# Antibody substitutions at the surface of a DUF982 protein

The target is a DUF982 domain-containing protein from Rhizobiaceae.

Target sequence (residues named without a prefix): MNTTIWDANVEVKKECVDHFDVIRNPREALAYLLSQWPEGKGASHANAKRACLGALAGTNTNAEARAAFEFAAREAGILRRN

Starting Fv (heavy chain H: and light chain L:, each numbered sequentially): VH: QVQLQESGPGLVKPSETLSLTCTVSGFSIDDGVSHWVRQAPGKGLEWLGVILYDGQTNYNTPFTSRLTISVDTSKNQFSLKLSSVTAADTAVYYCARSDVWYNIHWGQGTLVTVSS VL: EIVLTQSPDFQSVTPKEKVTITCRASQSVDNELHWYQQKPDQSPKLLIKHASELQSGIPSRFSGSGSGTDFTLTINSLEAEDAATYYCQQDESPPWTFGQGTKLEIK

The two are predicted to dock like this:
Amino acid sequence: MNTTIWDANVEVKKECVDHFDVIRNPREALAYLLSQWPEGKGASHANAKRACLGALAGTNTNAEARAAFEFAAREAGILRRN
Amino acid sequence: QVQLQESGPGLVKPSETLSLTCTVSGFSIDDGVSHWVRQAPGKGLEWLGVILYDGQTNYNTPFTSRLTISVDTSKNQFSLKLSSVTAADTAVYYCARSDVWYNIHWGQGTLVTVSS
Amino acid sequence: EIVLTQSPDFQSVTPKEKVTITCRASQSVDNELHWYQQKPDQSPKLLIKHASELQSGIPSRFSGSGSGTDFTLTINSLEAEDAATYYCQQDESPPWTFGQGTKLEIK
């Protein structure tokens, strides 16, 4: 599966702890979406999953996957603030 | 238990369309990538293309004009159509499904012969 | 398209010997290089994933190494049942491609 490193990593927060996971590519993002996502998966989660799968299959760009993942993480309240 | 099974006609006439279906049991096709791979007798493995659960496809370049892969998520199935076949398309056809962790499962393969 | 070139194409080996098969990619595939074994009339069988990760149920005599463009499959003490064709495969960039195969025979 595509492991091309994103120019800027996306950092996500685990619920109930002050800990961040660093997500560097569409493969790591998809694994996170499938196994570690907080409750209440909505439309932005579904879109991020599709975009990351698409990046692995070559139907989406790496940048599209990153943008969709970052958007879903922000909506789920787990995106690390700068 | 995860299983994939290819089905379809074993004999196809030249210039006609080869059509196969892969039935998946033991898991959903929603979280991974579904593949078609073939192997001509005595030759190596050749990747034909992939399909995602939402119907998006990516075909190997030589097949872009002849290959159609489709999915029916309600039946947990995906299918292959290869048009305008010749003797060069005689092969064992495999379906496979992989996930993000490279947990990959293969069908047993089905021989399709293109002959008059 | 990423071309995978295996070496050798064919090798006849004595049981208990060490066998080394190489796979060279035309461009980097990072660690997204996998090794398969295929016996006649059977589906490909995954041996090693992600260059070096031994698949569950595969004997420990099999190992893989490498990253980027140069990869090696090693069989440390060949058994008679290891007579087969071996393929490397990459899924870093579509289209996913296989090496041309390496056929091992037992003397």

All structures and effects on binding here are computed rather than measured, with each verdict resting on how a structure prediction model judges the interface.

## The heavy-chain loops CDR-H3 and CDR-H2

What does H:S98Y, in CDR-H3, do to the starting design?

Result: The mutant is expected to bind about as well as the parent sequence, which stays unchanged. The serine grazes target M1, whereas the tyrosine finds no lasting partner. Nearby, H:V100 shifts from target R27 to L34, and H:Y102 and L:H50 come against R27, while H:W101 loses L34 and L:D30 loses its hydrogen bond to T3. These gains and losses may cancel.

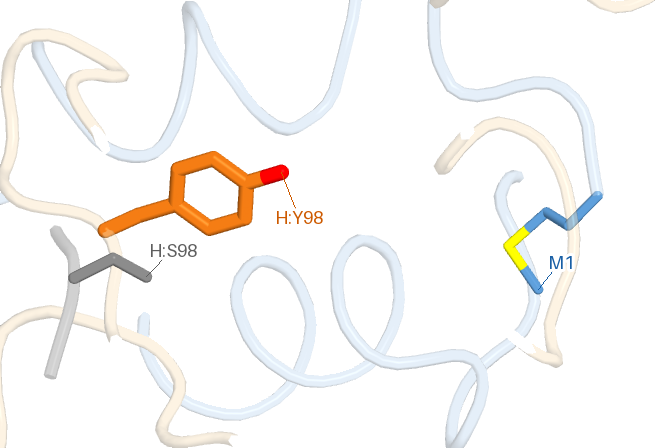
H:S98Y near target M1, with the old side chain in gray, the new one in orange and target residues in blue. Only one of the repeated predictions is pictured each time, with dashes for its possible hydrogen bonds; only those that persist from model to model count as bonds in the text.

How does H:D54E, which lengthens an acidic side chain in CDR-H2, fare?

Result: A weaker binder is expected, so the aspartate stays. H:D54 lies against the positively charged R50 on a target helix, but the glutamate mutant cannot be placed reliably. Since both residues are negative, the extra methylene probably spoils the fit.

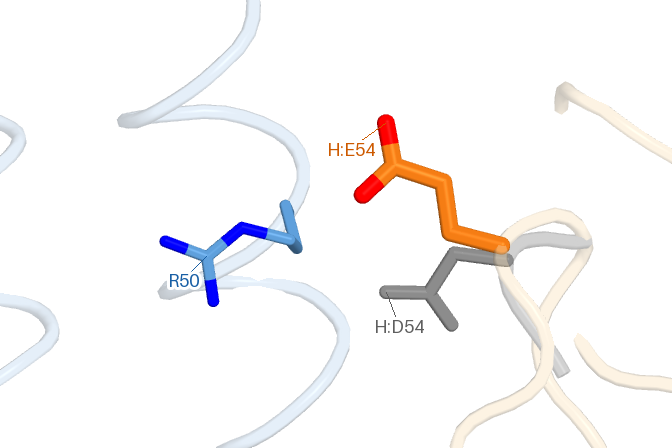
H:D54E beside target R50.

What happens next door with H:Y53N?

Result: This mutant is expected to be a much weaker binder and is dropped. The tyrosine rests on target L53, and with asparagine the modelled binding arrangement becomes uncertain. A small polar amide is probably a poor substitute for a broad ring covering a leucine.

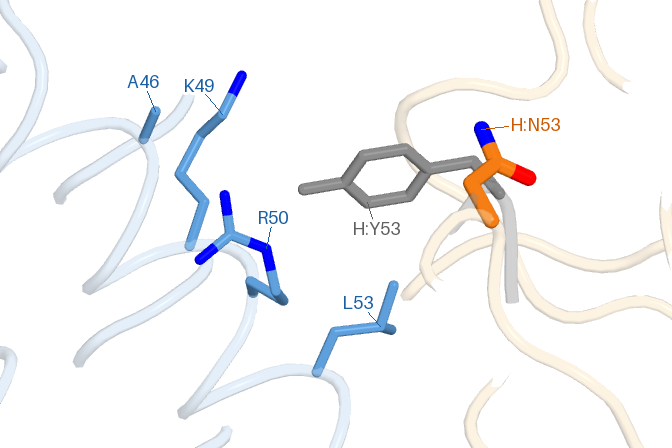
H:Y53N with target A46, K49, R50 and L53.

Back in CDR-H3, what is the effect of H:D99Y?

Result: The expectation is a much weaker binder, and the parent sequence is kept. The aspartate only brushes target M1, and the tyrosine mutant yields no dependable placement. So slight a contact does not explain so large a loss. The aspartate may support the loop's shape, or the ring may lack room.

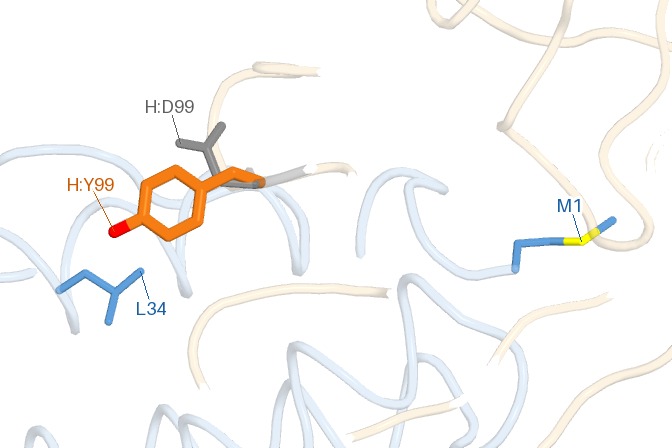
H:D99Y with target M1 and L34.

## Around target L56 and A57

What follows when L:W96F exchanges one aromatic residue for another in CDR-L3?

Result: The mutant is expected to be a stronger binder and becomes the parent sequence. Tryptophan has no consistent contact with the target, while phenylalanine sits against A57 at the end of a helix. H:N58 also gains a hydrogen bond to the backbone of target G58. The smaller ring may fit the alanine well enough to outweigh the losses elsewhere: hydrogen bonds from L:D30 to T3 and from L:E32 to the M1 backbone, and the contact of L:E92 with N2.

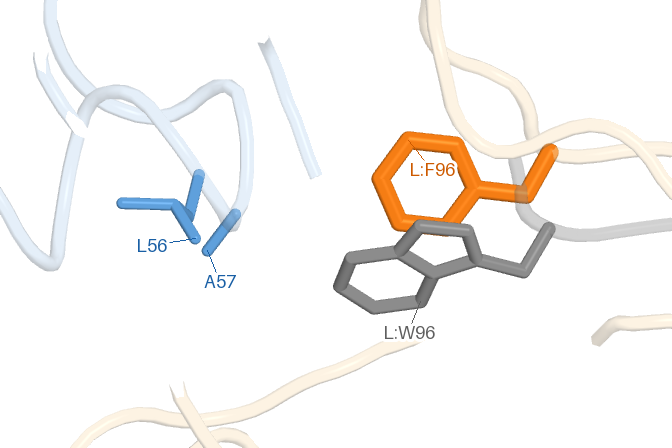
L:W96F with target L56 and A57.

How does L:F96V, at the same position, compare with the new parent sequence?

Result: It is expected to be a weaker binder, so phenylalanine is retained. Valine loses the contact with target A57, and both H:N58 and L:P94 let go of G58. L:D30 and L:E92 gain hydrogen bonds to T3, and L:E92 meets N2 again, but these apparently do not compensate. Taken together, the variants suggest that valine is too short here and tryptophan too bulky to settle against A57.

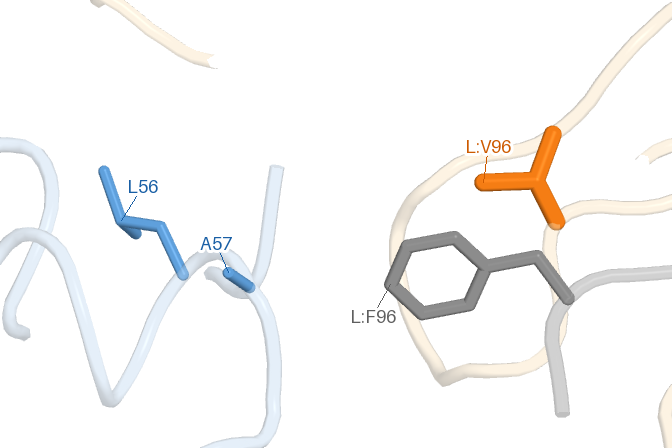
L:F96V with target L56 and A57.

In CDR-H1, what comes of H:V33L?

Result: A much stronger binder is expected, and the substitution is carried forward alongside L:W96F. Valine touches target A57, whereas leucine reaches L56. The longer side chain plausibly buries more nonpolar surface against a leucine than valine does against an alanine. Elsewhere, L:E92 gains a backbone-to-backbone hydrogen bond with N2 and loses a hydrogen bond to T4, while H:N58 and L:P94 lose their contacts with G58.

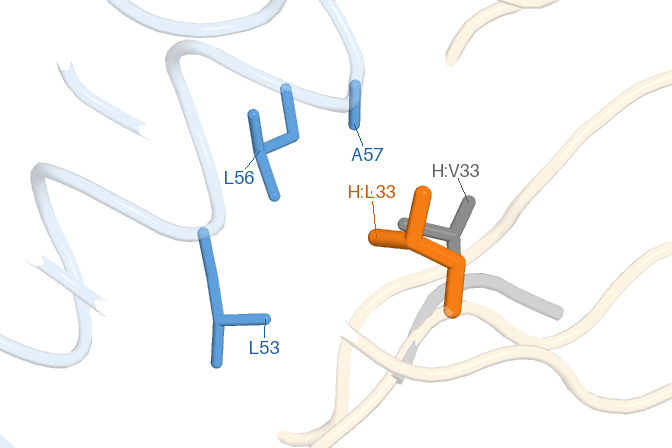
H:V33L with target L53, L56 and A57.

## CDR-H2 along the target helix and the following loop

What does a positive charge, introduced by H:Y53R, do?

Result: The mutant is expected to be a weaker binder and is set aside. In this parent sequence the tyrosine lies across target K49 and L53, but arginine holds no stable contact. Repulsion from K49 and R50 may contribute, although the loss with neutral asparagine suggests that the ring itself matters.

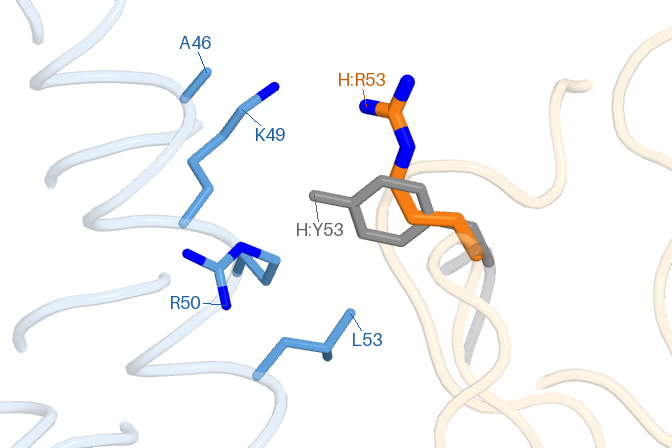
H:Y53R with target A46, K49, R50 and L53.

What about H:T57V, which replaces a hydroxyl with a methyl group?

Result: Predicted binding is essentially unchanged, and threonine stays. Both residues only skim target T59, so the hydroxyl probably contributes little to the interface.

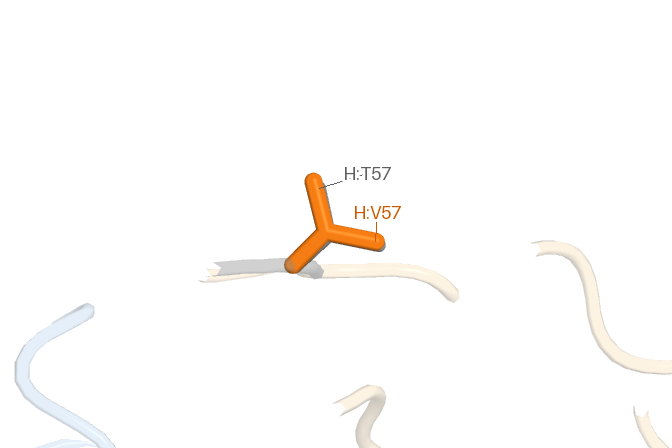
H:T57V, with no target residue close enough to be drawn.

## CDR-L1 and CDR-H3 near target T3 and the R27 helix

How does the design respond to L:E32Y in CDR-L1?

Result: The mutant is expected to be a stronger binder, and L:Y32 joins the parent sequence. Glutamate touches target T3 and forms a salt bridge with R27, while tyrosine lies against both. R27 still has a charged partner, because L:D91 now forms a salt bridge with it and adds a hydrogen bond from its own backbone. L:P94 also gains contact with A57. The benefit may come from a ring covering the long arginine side chain while another acid pairs with its charge.

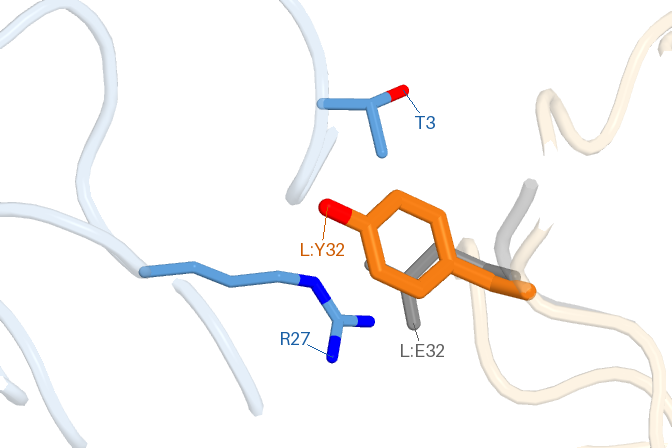
L:E32Y with target T3 and R27.

What is the effect of H:W101S in CDR-H3?

Result: A weaker binder is expected, so tryptophan is kept. Its indole spans target A31, L34 and S35, and serine keeps none of these contacts. Serine is probably too small to cover this largely nonpolar stretch of helix.

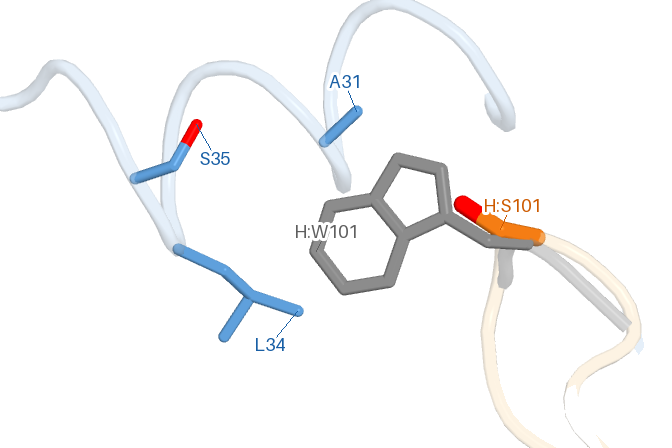
H:W101S with target A31, L34 and S35.

## The target loops at T3 and T59

What does L:D30T do in CDR-L1?

Result: The mutant is expected to be neither a stronger nor a weaker binder, and it is not adopted. Aspartate sits against target T3 and hydrogen-bonds to it, while threonine makes only glancing contact. The bond may be worth little, as is common where water can take a partner's place.

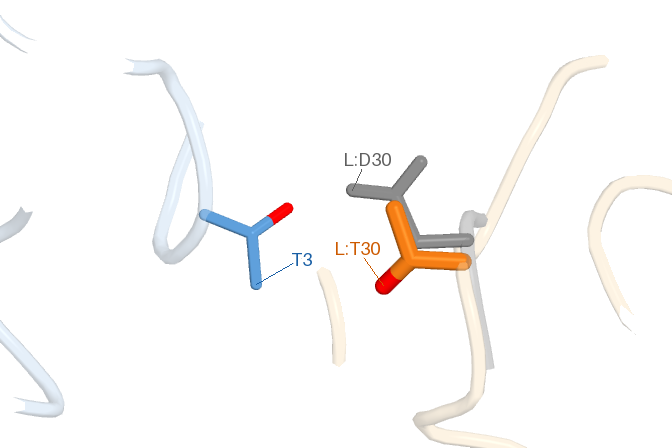
L:D30T beside target T3.

And what of the smaller serine, in L:D30S?

Result: Expected binding stays about level, leaving the parent sequence as it is. Serine keeps neither the hydrogen bond nor any regular contact with target T3, which again suggests that this pairing is dispensable.

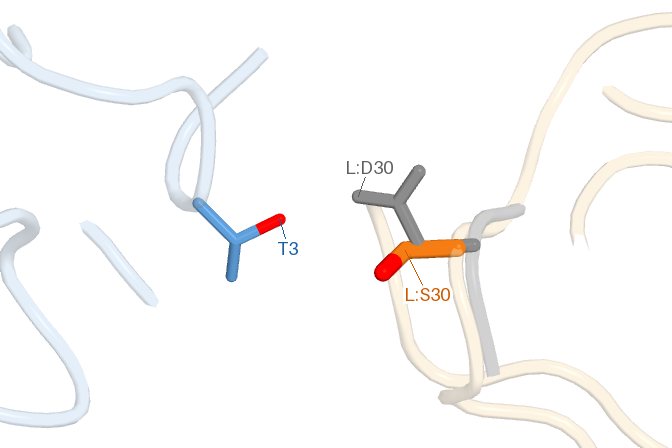
L:D30S beside target T3.

In CDR-H2, how does H:T57H fare?

Result: A binder of similar strength is expected, so threonine remains. Histidine, like threonine, hardly reaches target T59. Neighboring H:Q56 gains a hydrogen bond to T59, but that seems to add little.

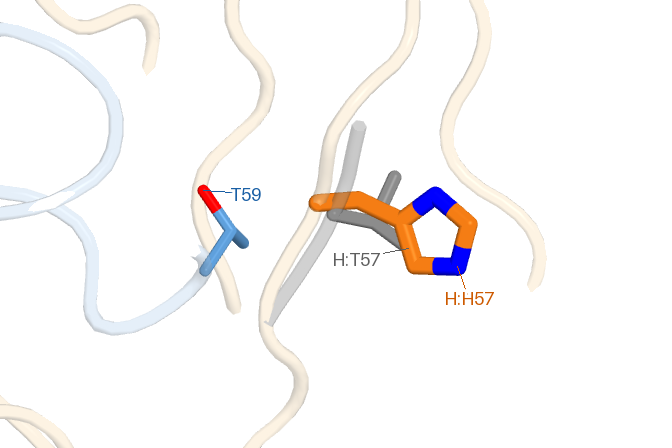
H:T57H near target T59.

What happens when L:D30P puts a proline into CDR-L1?

Result: This mutant is expected to bind much as the parent sequence does and is not carried forward. Proline gives up the hydrogen bond and only brushes target T3, while H:Y53 gains a hydrogen bond to R50. The loop appears to tolerate a more restricted backbone here.

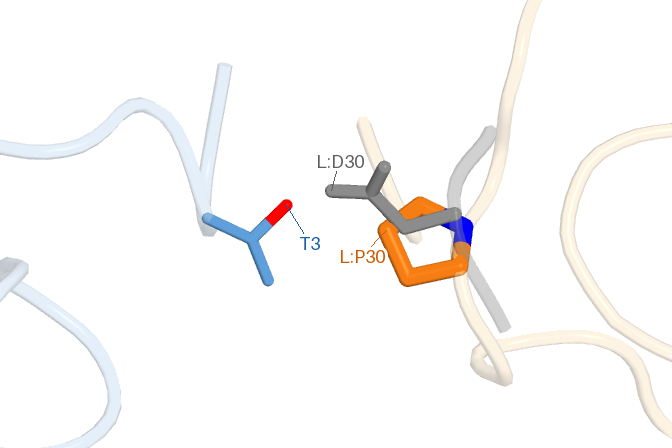
L:D30P beside target T3.

## The whole interface

The best design overall carries H:V33L/L:E32Y/L:W96F. It is expected to be a much stronger binder than the starting Fv, and its interface is predicted with confidence.

Final sequence: VH: QVQLQESGPGLVKPSETLSLTCTVSGFSIDDGLSHWVRQAPGKGLEWLGVILYDGQTNYNTPFTSRLTISVDTSKNQFSLKLSSVTAADTAVYYCARSDVWYNIHWGQGTLVTVSS VL: EIVLTQSPDFQSVTPKEKVTITCRASQSVDNYLHWYQQKPDQSPKLLIKHASELQSGIPSRFSGSGSGTDFTLTINSLEAEDAATYYCQQDESPPFTFGQGTKLEIK

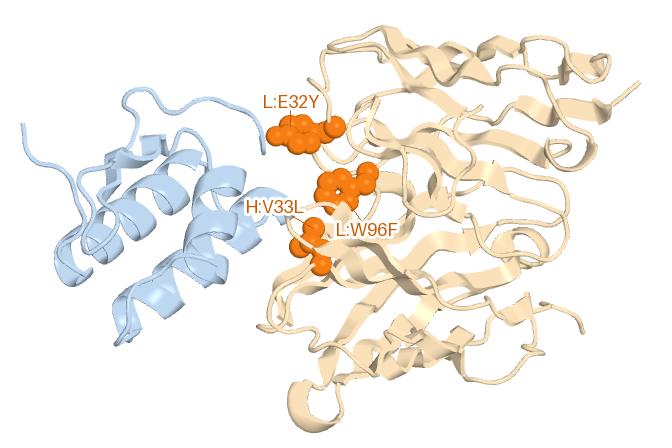
The final complex, with the target in pale blue, the binder in pale orange and the side chains of H:V33L/L:E32Y/L:W96F as orange spheres.

The predictions favor nonpolar side chains sized to fit the target's helices. Around L53, L56 and A57, that means leucine at H:33, phenylalanine at L:96 and tyrosine at H:53. On the helix bearing R27, they favor tyrosine at L:32, with L:D91 pairing with the arginine, and tryptophan at H:101 over A31, L34 and S35. H:L52 and H:V100 add nonpolar contacts in the model, though neither is varied here.

The predictions also favor keeping aspartate at H:54, which forms a salt bridge with target R50 in the final design, and at H:99, where the reason is unclear. H:D31 pairs with K49, but its importance is untested. L:30 and H:57 accept every replacement tried without a predicted gain, as does H:98 with tyrosine.

The changes to avoid, by these predictions, are removing the ring at H:53 or H:101, lengthening the acid at H:54, placing tyrosine at H:99, and giving L:96 a side chain as small as valine or as large as tryptophan.